# Substitutions in a minibinder against a VTC domain-containing protein

The target is a VTC domain-containing protein from Actinomycetes.

Target sequence: MTPVGLADVLGQAALQTRVDRKYVVPVHQLPDLLGQLAAYAQVLEIDGERSFRYESVYFDTPLLASYHCAAYRRRRRFKVRTRTYLDSAQCWLEVKISGARGSITKHRLPYHPQDRATVRPGRAFVDEALVREAVAPASGSTLAPVLVTGYRRTTLLLPATASRVTVDTALTWQDGDLVLRLPDLAVVETKTGSAATHADRLLWRAGLRPVRISKYATGLAALRPDLPDSPWRRTLRRHFQGGTAPVGTAPTTIPHRSVQEASCV

Starting binder sequence: MTDEEVEEIMLPIYKELPKFSDDPEYQRLLKRFFKAFRAVYGKESVSPEALDEYQKANKELILFGKKRGAPLADRAALEM

Predicted structure:
């Protein structure tokens, strides 16, 4: 697949995304999908690397106002997170606000990576962004880290359709002492103008349809089964069964069966 | 917040802009950005005007880099 640099992707990314589609794709199907995209896609390459480690820390109120707005399909929904590119010192505090008609407002603040687990340096920035968008339930409330997500991302540019595809692998979620790992699944996201891209059509031909998934909401629901989960119940049942363990717990403690270790992705 | 502390946060993201250190327009835009960033980072309150000034100062700095053939290589900008 032809490489493309970050500056060139950003120069071509002057296009506005109008449609997002998300897919849960078995990792074993990715080589065929990427092979079929190779003639149409350019892969983001930075310093010889094409796959990048991301960590996000999601923040919520004590009563999980951000989660419940999504779970009850409220007209206005918000997310507060830090996102860190783990291979560099790049860190951002992000506020994303979604409206009923699909409007999305994003506010980003350069952030110290050492502070990625606290909103304190950016608390007033978050509060002003939420007030501006009339999301009052979170304004003035404590925002604490609730969920840490990890993934490895590959980014594709499809110039002919002015579209982008992200492929997230090595998916992890951590809620205190509990970790969910889904090494056999990828989250593929297509971002298009008005028409479906070649990647969407390839996925549909493979029998893969767009699903409701949010890294925050779906991961938290999987780790906390007592939460309302109506928007994600099908995705949870099909894809999020098994893989939850206490931090540091091995799958087996019996020594004579110990050999199939260390193949985590 | 000192200029050094702002630079520790900024430079990993805005690596190309120091290449223009002798340019008077760059120095003016950078000074505006540092002032605007300090008005929003680590504060107990932020006015709508301070948020708007931060957004404007950041946009002007990005635009300057583009005009000079050194666009800001910011991975968060891919999130559109």
């Amino acid at each position: 697949m032809t490489p493309v640099g970050l500056a060139d992707v950003l120069g071509q990314a002057a296009l506005q995304t109008r449609v997002d589609r998300k897919y849960v794709v078995p990792v074993h199907q990715l080589p065929d999908l990427l092979g079929q995209l190779a003639a149409y896609a350019q892969v983001l390459e930075i310093d010889g690397e094409r796959s990048f480690r991301y960590e996000s820390v999601y923040f919520d109120t004590p009563l999980l106002a951000s989660y419940h707005c999504a779970a009850y399909r409220r007209r206005r929904r918000f997310k507060v997170r830090t996102r860190t590119y783990l291979d560099s010192a790049q860190c951002w505090l992000e506020v994303k606000i979604s409206g009923a008609r699909g409007s999305i407002t994003k506010h980003r603040l350069p952030y110290h990576p050492q502070d990625r687990a606290t909103v304190r340096p950016g608390r007033a920035f978050v509060d002003e962004a939420l007030v501006r968008e009339a999301v009052a339930p979170a304004s003035g409330s404590t925002l604490a880290p609730v969920l840490v997500t990890g993934y490895r991302r590959t980014t594709l540019l499809l110039p002919a359709t002015a579209s982008r595809v992200t492929v997230d692998t090595a998916l992890t979620w951590q809620d205190g002492d509990l970790v969910l790992r889904l090494p056999d699944l990828a989250v593929v996201e297509t971002k298009t103008g008005s028409a479906a891209t070649h990647a969407d059509r390839l996925l549909w031909r493979a029998g893969l349809r767009p699903v409701r998934i949010s890294k925050y909401a779906t991961g938290l629901a999987a780790l906390r089964p007592d939460l309302p989960d109506s928007p994600w119940r099908r995705t949870l049942r099909r894809h999020f069964q098994g893989g939850t363990a206490p931090v540091g717990t091995a799958p087996t403690t019996i020594p004579h069966r110990s050999v199939q270790e260390a193949s985590c992705v | 917040m000192t200029d050094e502390e702002v630079e520790e946060i900024m430079l990993p993201i805005y690596k190309e802009l120091p290449k223009f250190s002798d340019d008077p327009e760059y120095q003016r835009l950078l000074k505006r950005f540092f002032k605007a960033f300090r008005a929003v980072y680590g504060k107990e309150s932020v006015s709508p005007e301070a948020l708007d000034e931060y957004q404007k100062a950041n946009k002007e700095l990005i635009l300057f880099g583009k005009k000079r053939g050194a666009p800001l290589a910011d991975r968060a900008a891919l999130e559109m």

Every structure and outcome here is a computational prediction, not a laboratory measurement.

## 1. Y41R/Q55I

Binder Tyr41, in a loop, lies against target Leu109, Tyr111 and Pro121 and hydrogen-bonds to the His112 backbone. Binder Gln55, in helix 4, hydrogen-bonds to target His107.

This variant is predicted to bind far worse than the starting design, which remains the incumbent. It cannot be placed reliably on the target. Charged arginine probably suits that largely nonpolar patch poorly, though losing the Gln55 bond could also matter.

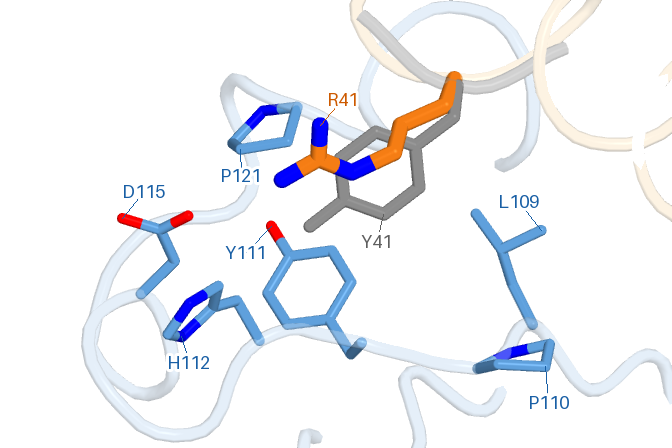
Y41R laid onto the earlier pose near target Leu109, Tyr111 and Pro121, with the old side chain gray, the new one orange and target residues blue. In every panel, a dashed line is a polar contact in that particular model; the description keeps to bonds found in a majority of the models.

## 2. F37L/L51Q

Binder Phe37, in helix 3, contacts target Leu109 and Pro110. Binder Leu51, in helix 4, meets target Phe125, Glu128 and Arg132.

Predicted recognition of the target is far poorer than the incumbent's, and no dependable arrangement emerges. Shrinking one hydrophobic side chain and making another polar plausibly weakens the packing, but their effects cannot be separated.

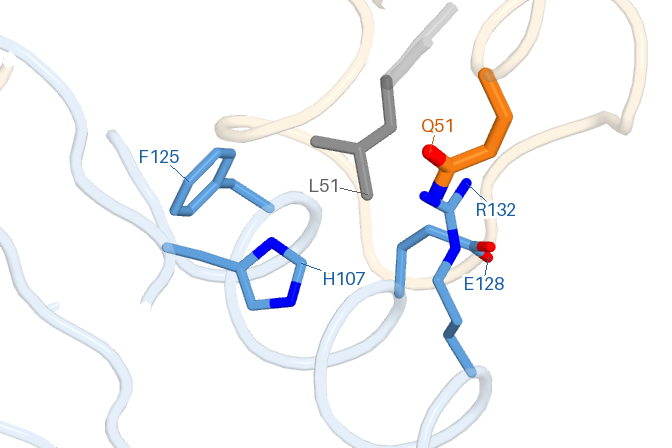
L51Q laid onto the earlier pose beside target His107, Phe125, Glu128 and Arg132.

## 3. L11G/K66A

Neither binder Leu11, in a loop, nor Lys66, in helix 4, touches the target consistently.

Modelled binding is essentially preserved, and the incumbent stays. The replacements also make no lasting contact, which probably explains the tolerance.

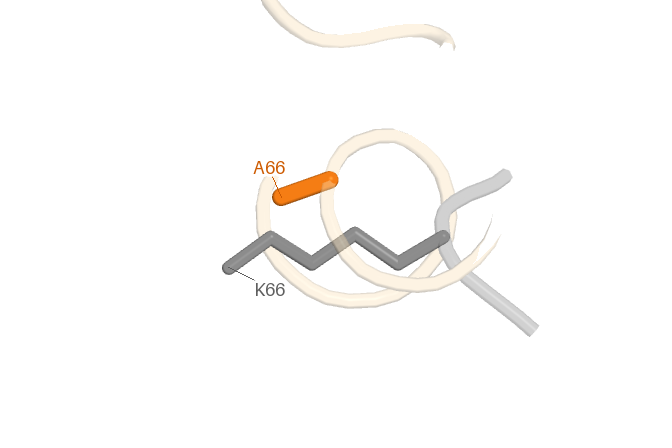
K66A, with no target residue close enough to draw.

## 4. L11G/Q55N

The same loop substitution now accompanies a shortening of binder Gln55, the hydrogen-bond partner of target His107.

Computed binding resembles that of the incumbent, which is retained. Asn55 only grazes His107, suggesting that this hydrogen bond is dispensable here.

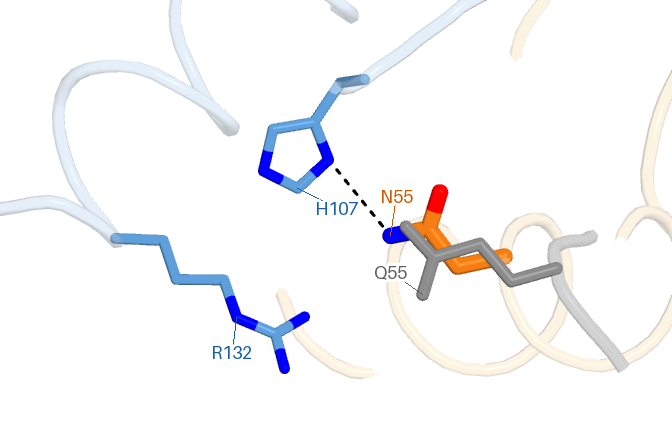
Q55N near target His107 and Arg132.

## 5. L72K/L78F

In binder helix 5, Leu72 brushes target Leu10. Binder Leu78 nestles among target Leu6, Val9 and Leu10, while its backbone hydrogen-bonds to Arg164.

Applied to the incumbent, L72K/L78F strongly disfavors predicted binding. The complex is too uncertain to assign contacts. Phenylalanine may be too bulky for this aliphatic patch, or the added charge at 72 may be responsible.

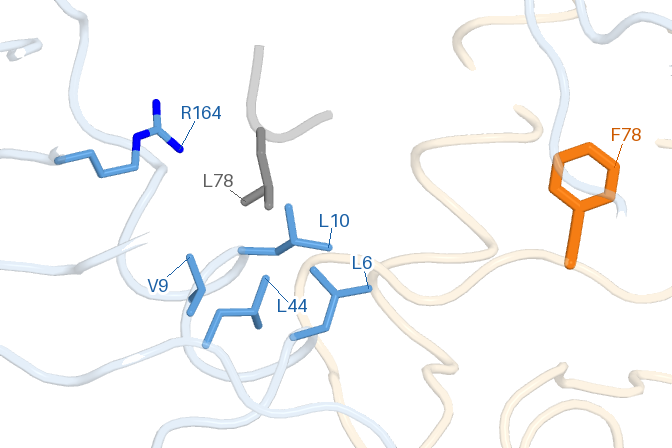
L78F laid onto the earlier pose among target Leu6, Val9, Leu10 and Arg164.

## 6. I9A/E79D

Binder Ile9, in helix 1, rests against target Pro110, Tyr111 and His112. Binder Glu79, in helix 5, forms salt bridges with target Arg83 and Arg153.

The expected consequence is greatly weakened binding, with no trustworthy placement. Alanine offers less nonpolar surface, and aspartate keeps the charge but may not reach both arginines. Either could explain the loss.

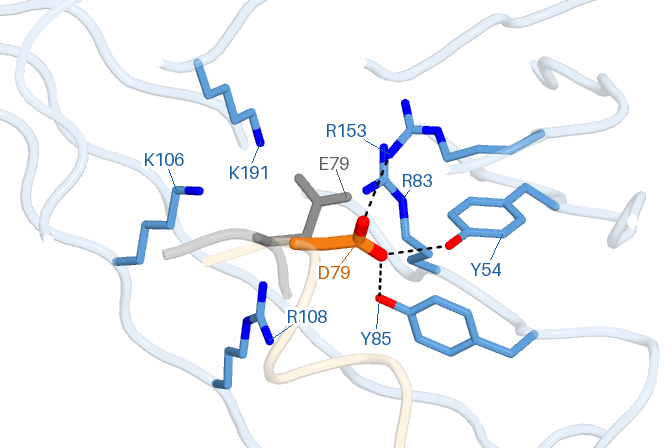
E79D with target residues including Arg83, Tyr85 and Arg153.

## 7. G42Y/E79Q

Binder Gly42, in a loop, shares a backbone hydrogen bond with target Pro121. Binder Glu79, paired with the two target arginines, becomes a neutral amide.

This variant is predicted to bind far worse, and its position on the target is unresolved. Glutamine cannot form salt bridges, while tyrosine may distort a loop shape that glycine permits.

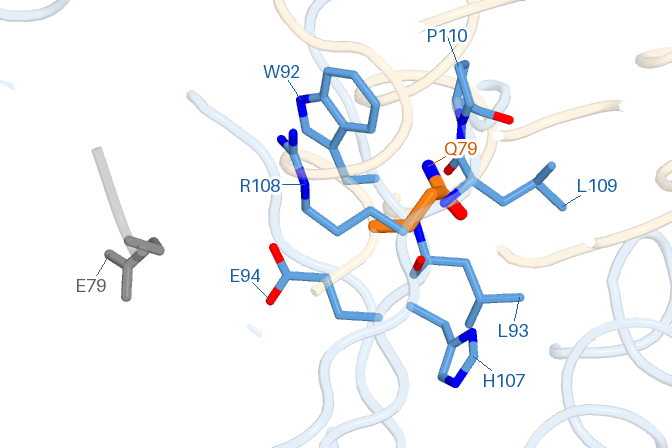
E79Q laid onto the earlier pose, with target Trp92, His107 and Arg108 among the residues drawn.

## 8. L11G/P18K

L11G returns alongside a substitution at binder Pro18, in helix 2. Neither original residue has a persistent target contact.

Predicted recognition is greatly improved, and this variant becomes the incumbent. Gly11 only skims target Gln90, and Lys18 has no stable partner. Nearby, the backbones of binder Met10 and Ile13 take over from Pro12 in hydrogen-bonding to Gln90.

Proline disrupts helices, so its removal may steady helix 2, while glycine may let the loop adjust. The earlier neutral L11G variants point toward P18K or the combination, but P18K is never tested alone.

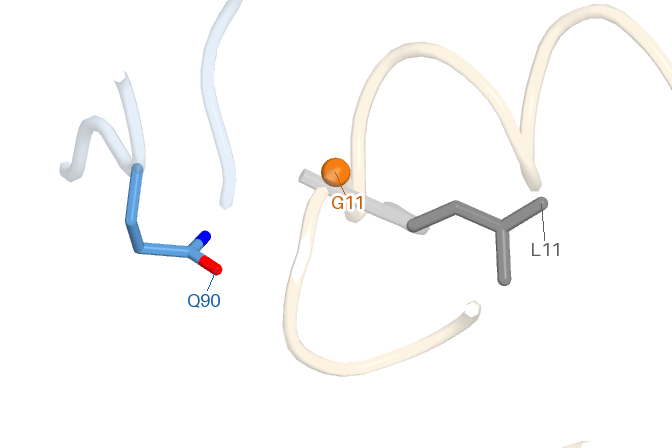
L11G near target Gln90, with the old binder laid onto the new pose.

## 9. I13T/Q55H

Binder Ile13, in helix 2, leans on target Gln90 and bonds to it through the backbone. Binder Gln55 now hydrogen-bonds to target His107 and the Lys106 backbone.

Modelled binding is severely impaired. The binder shifts, neither new residue holds a contact, and binder Met10 loses its bond to target Gln90. Threonine may destabilize the helix, or histidine's ring may fit poorly where an amide did.

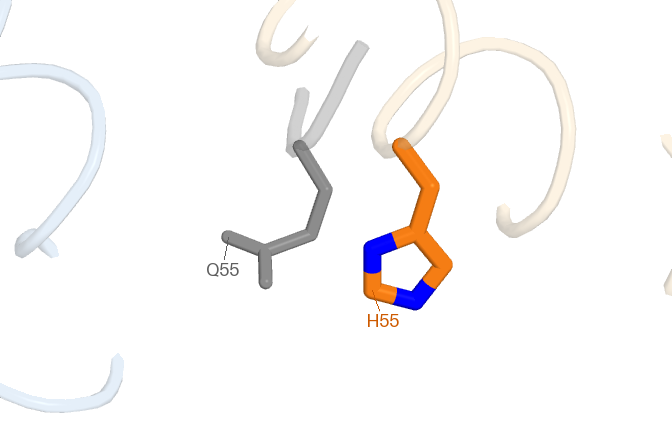
Q55H with the old binder laid onto the new pose and no target residue near enough to draw.

## 10. E8S/P12L

Binder Glu8, in helix 1, touches target His112. Binder Pro12, starting helix 2, sits against target Ser88 and Gln90.

Computed binding trails the incumbent's by a wide margin. Both replacements make only glancing contact, and binder Leu51 and Gln55 lose their packing against target His107. Serine may be too short, or proline's rigidity may help align the wider interface.

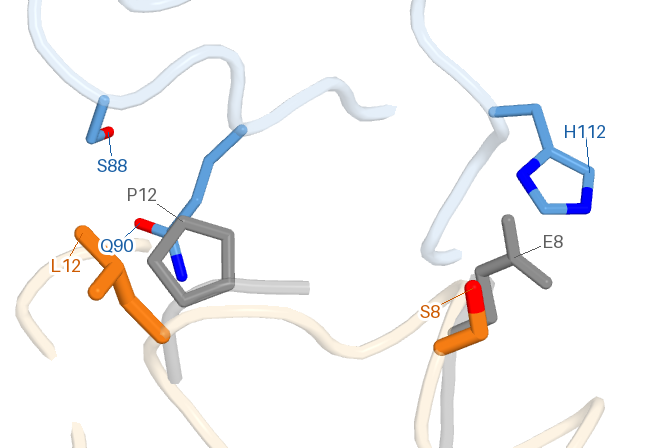
E8S/P12L beside target Ser88, Gln90 and His112.

## 11. Q55N/K66A

In the incumbent's helix 4, Gln55 engages target Lys106 and His107, and Lys66 now reaches target Ala7 and Leu10.

Q55N/K66A favors predicted binding, and this variant becomes the incumbent. Asn55 keeps a hydrogen bond to His107, while Ala66 scarcely reaches the target. Binder Leu63, Lys67 and Leu72 gain contacts with target Gln12, Asp8 and Ser88, respectively.

Smaller side chains may let the helix settle differently. Each substitution appeared in a neutral variant earlier, so the benefit seems to depend on their pairing or on the new background.

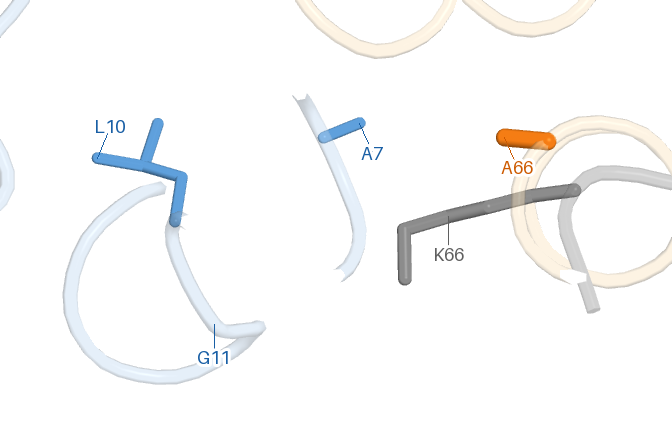
K66A near target Ala7, Leu10 and Gly11.

## 12. K43L/P71F

Binder Lys43, in a loop, lightly touches target Ala124. Binder Pro71, in helix 5, rests on target Ile46.

The expected consequence is weakened binding. Leu43 remains peripheral, while Phe71 meets target Leu6 instead. The binder shifts and loses the contacts just gained, although its Tyr14 picks up target Trp92 and Pro110. The larger ring may displace helix 5.

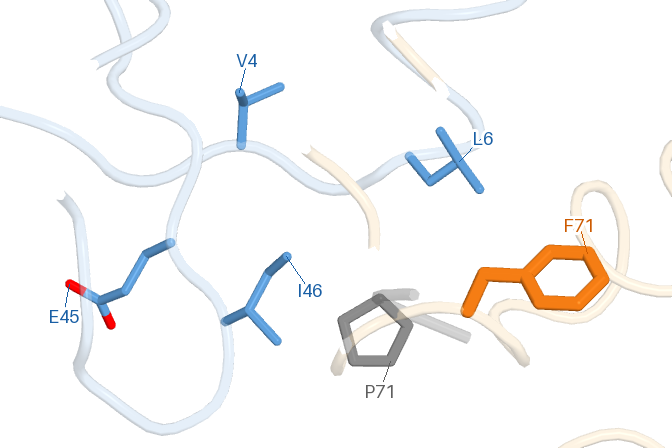
P71F with target Val4, Leu6, Glu45 and Ile46.

## 13. L63F/L72V

Binder Leu63, in helix 4, contacts target Gln12. Binder Leu72 lies against target Ile46 and Ser88.

This variant is predicted to bind about as well as the incumbent and is not carried forward. Phe63 additionally reaches target Leu15, whereas Val72 keeps only Ile46, so small gains and losses may cancel.

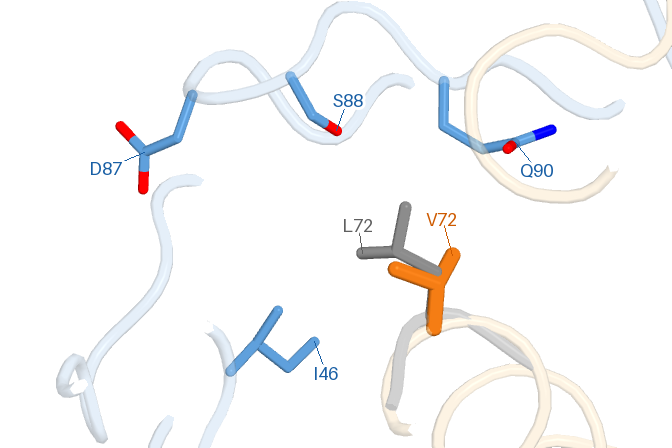
L72V near target Ile46, Asp87, Ser88 and Gln90.

## 14. D74I/R75Q

In binder helix 5, Asp74 hydrogen-bonds to the backbone of target Leu6 and Ala7. Binder Arg75 lies along target Leu44, Ile46 and Tyr85 and forms a salt bridge with Asp87.

Predicted recognition roughly equals that of the incumbent, which stays. Ile74 meets target Val4, Leu10 and Leu44, while Gln75 retains arginine's packing and hydrogen-bonds to target Tyr54. These contacts plausibly offset the lost polar interactions.

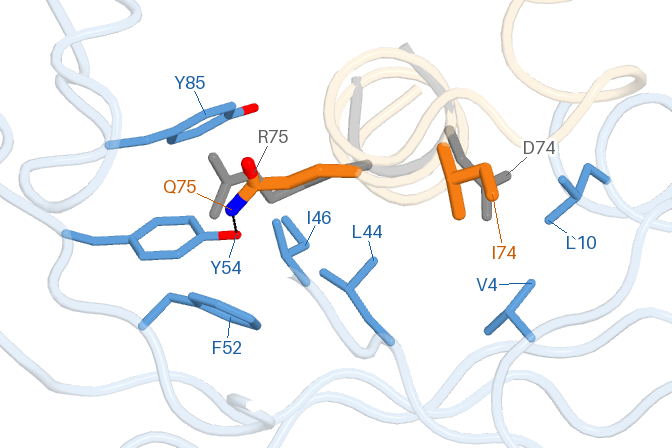
D74I/R75Q among target Val4, Leu10, Leu44, Ile46, Tyr54 and Tyr85.

## 15. P12Y/E79W

Binder Pro12 contacts target Ser88 and Gln90. Binder Glu79 pairs with target Arg83 and Arg153 and hydrogen-bonds to target Tyr54 and Tyr85.

Modelled binding is sharply impaired, and the binder moves. Tyr12 stays beside Ser88 and Gln90, but Trp79 turns to target Val9, Ala13 and Arg164. Losing the carboxylate's network is a likely cause, though replacing proline may contribute.

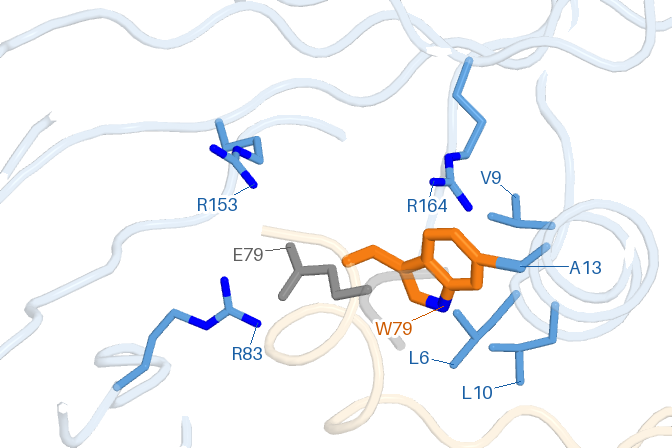
E79W with target Val9, Ala13, Arg83, Arg153 and Arg164.

## 16. P12L/L51K

Binder Pro12, beside target Ser88 and Gln90, changes together with binder Leu51, which sits among target His107, Phe125, Glu128, Ala129 and Arg132.

Computed binding falls far behind the incumbent's, with no reliable bound arrangement. Partly burying lysine beside Phe125 and Arg132 is probably costly, but P12L also appears in another poor variant and could be responsible.

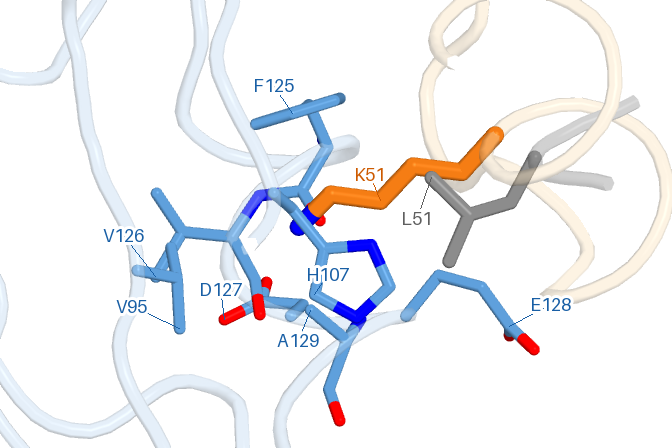
L51K laid onto the earlier pose near target His107, Phe125, Glu128 and Ala129.

## What the predictions favor

The best design overall is variant 11, which carries L11G/P18K/Q55N/K66A and is predicted to bind far better than the start.

Final binder sequence: MTDEEVEEIMGPIYKELKKFSDDPEYQRLLKRFFKAFRAVYGKESVSPEALDEYNKANKELILFGAKRGAPLADRAALEM

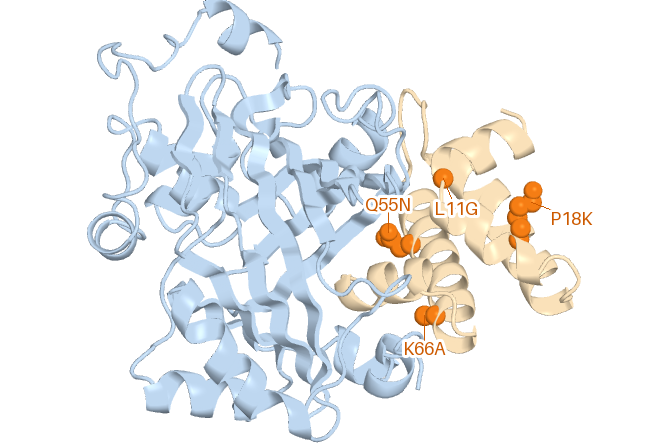
The final complex, with the target pale blue, the binder pale orange and side chains that differ from the start as orange spheres.

Because substitutions come in pairs, preferences at individual positions are inferences. The predictions favor hydrophobic or aromatic side chains at binder Ile9, Phe37, Tyr41 and Leu51, covering the target surface around Leu109, Pro110 and Phe125. They also favor binder Leu78 against target Leu6, and glutamate at binder position 79, with the charge and reach to engage target Arg83 and Arg153.

Backbone shape appears to matter too. The favored binder has Gly11, Pro12 and Ile13 beside target Gln90, lysine rather than proline at 18, Gly42 in its loop, and compact Asn55 and Ala66 in helix 4. Binder positions 63, 72, 74 and 75 tolerate some changes that retain packing.

The predictions argue against shrinking the hydrophobic anchors or making them polar, replacing binder Pro12, putting aromatic bulk at binder positions 71 or 78, and shortening or neutralizing binder Glu79.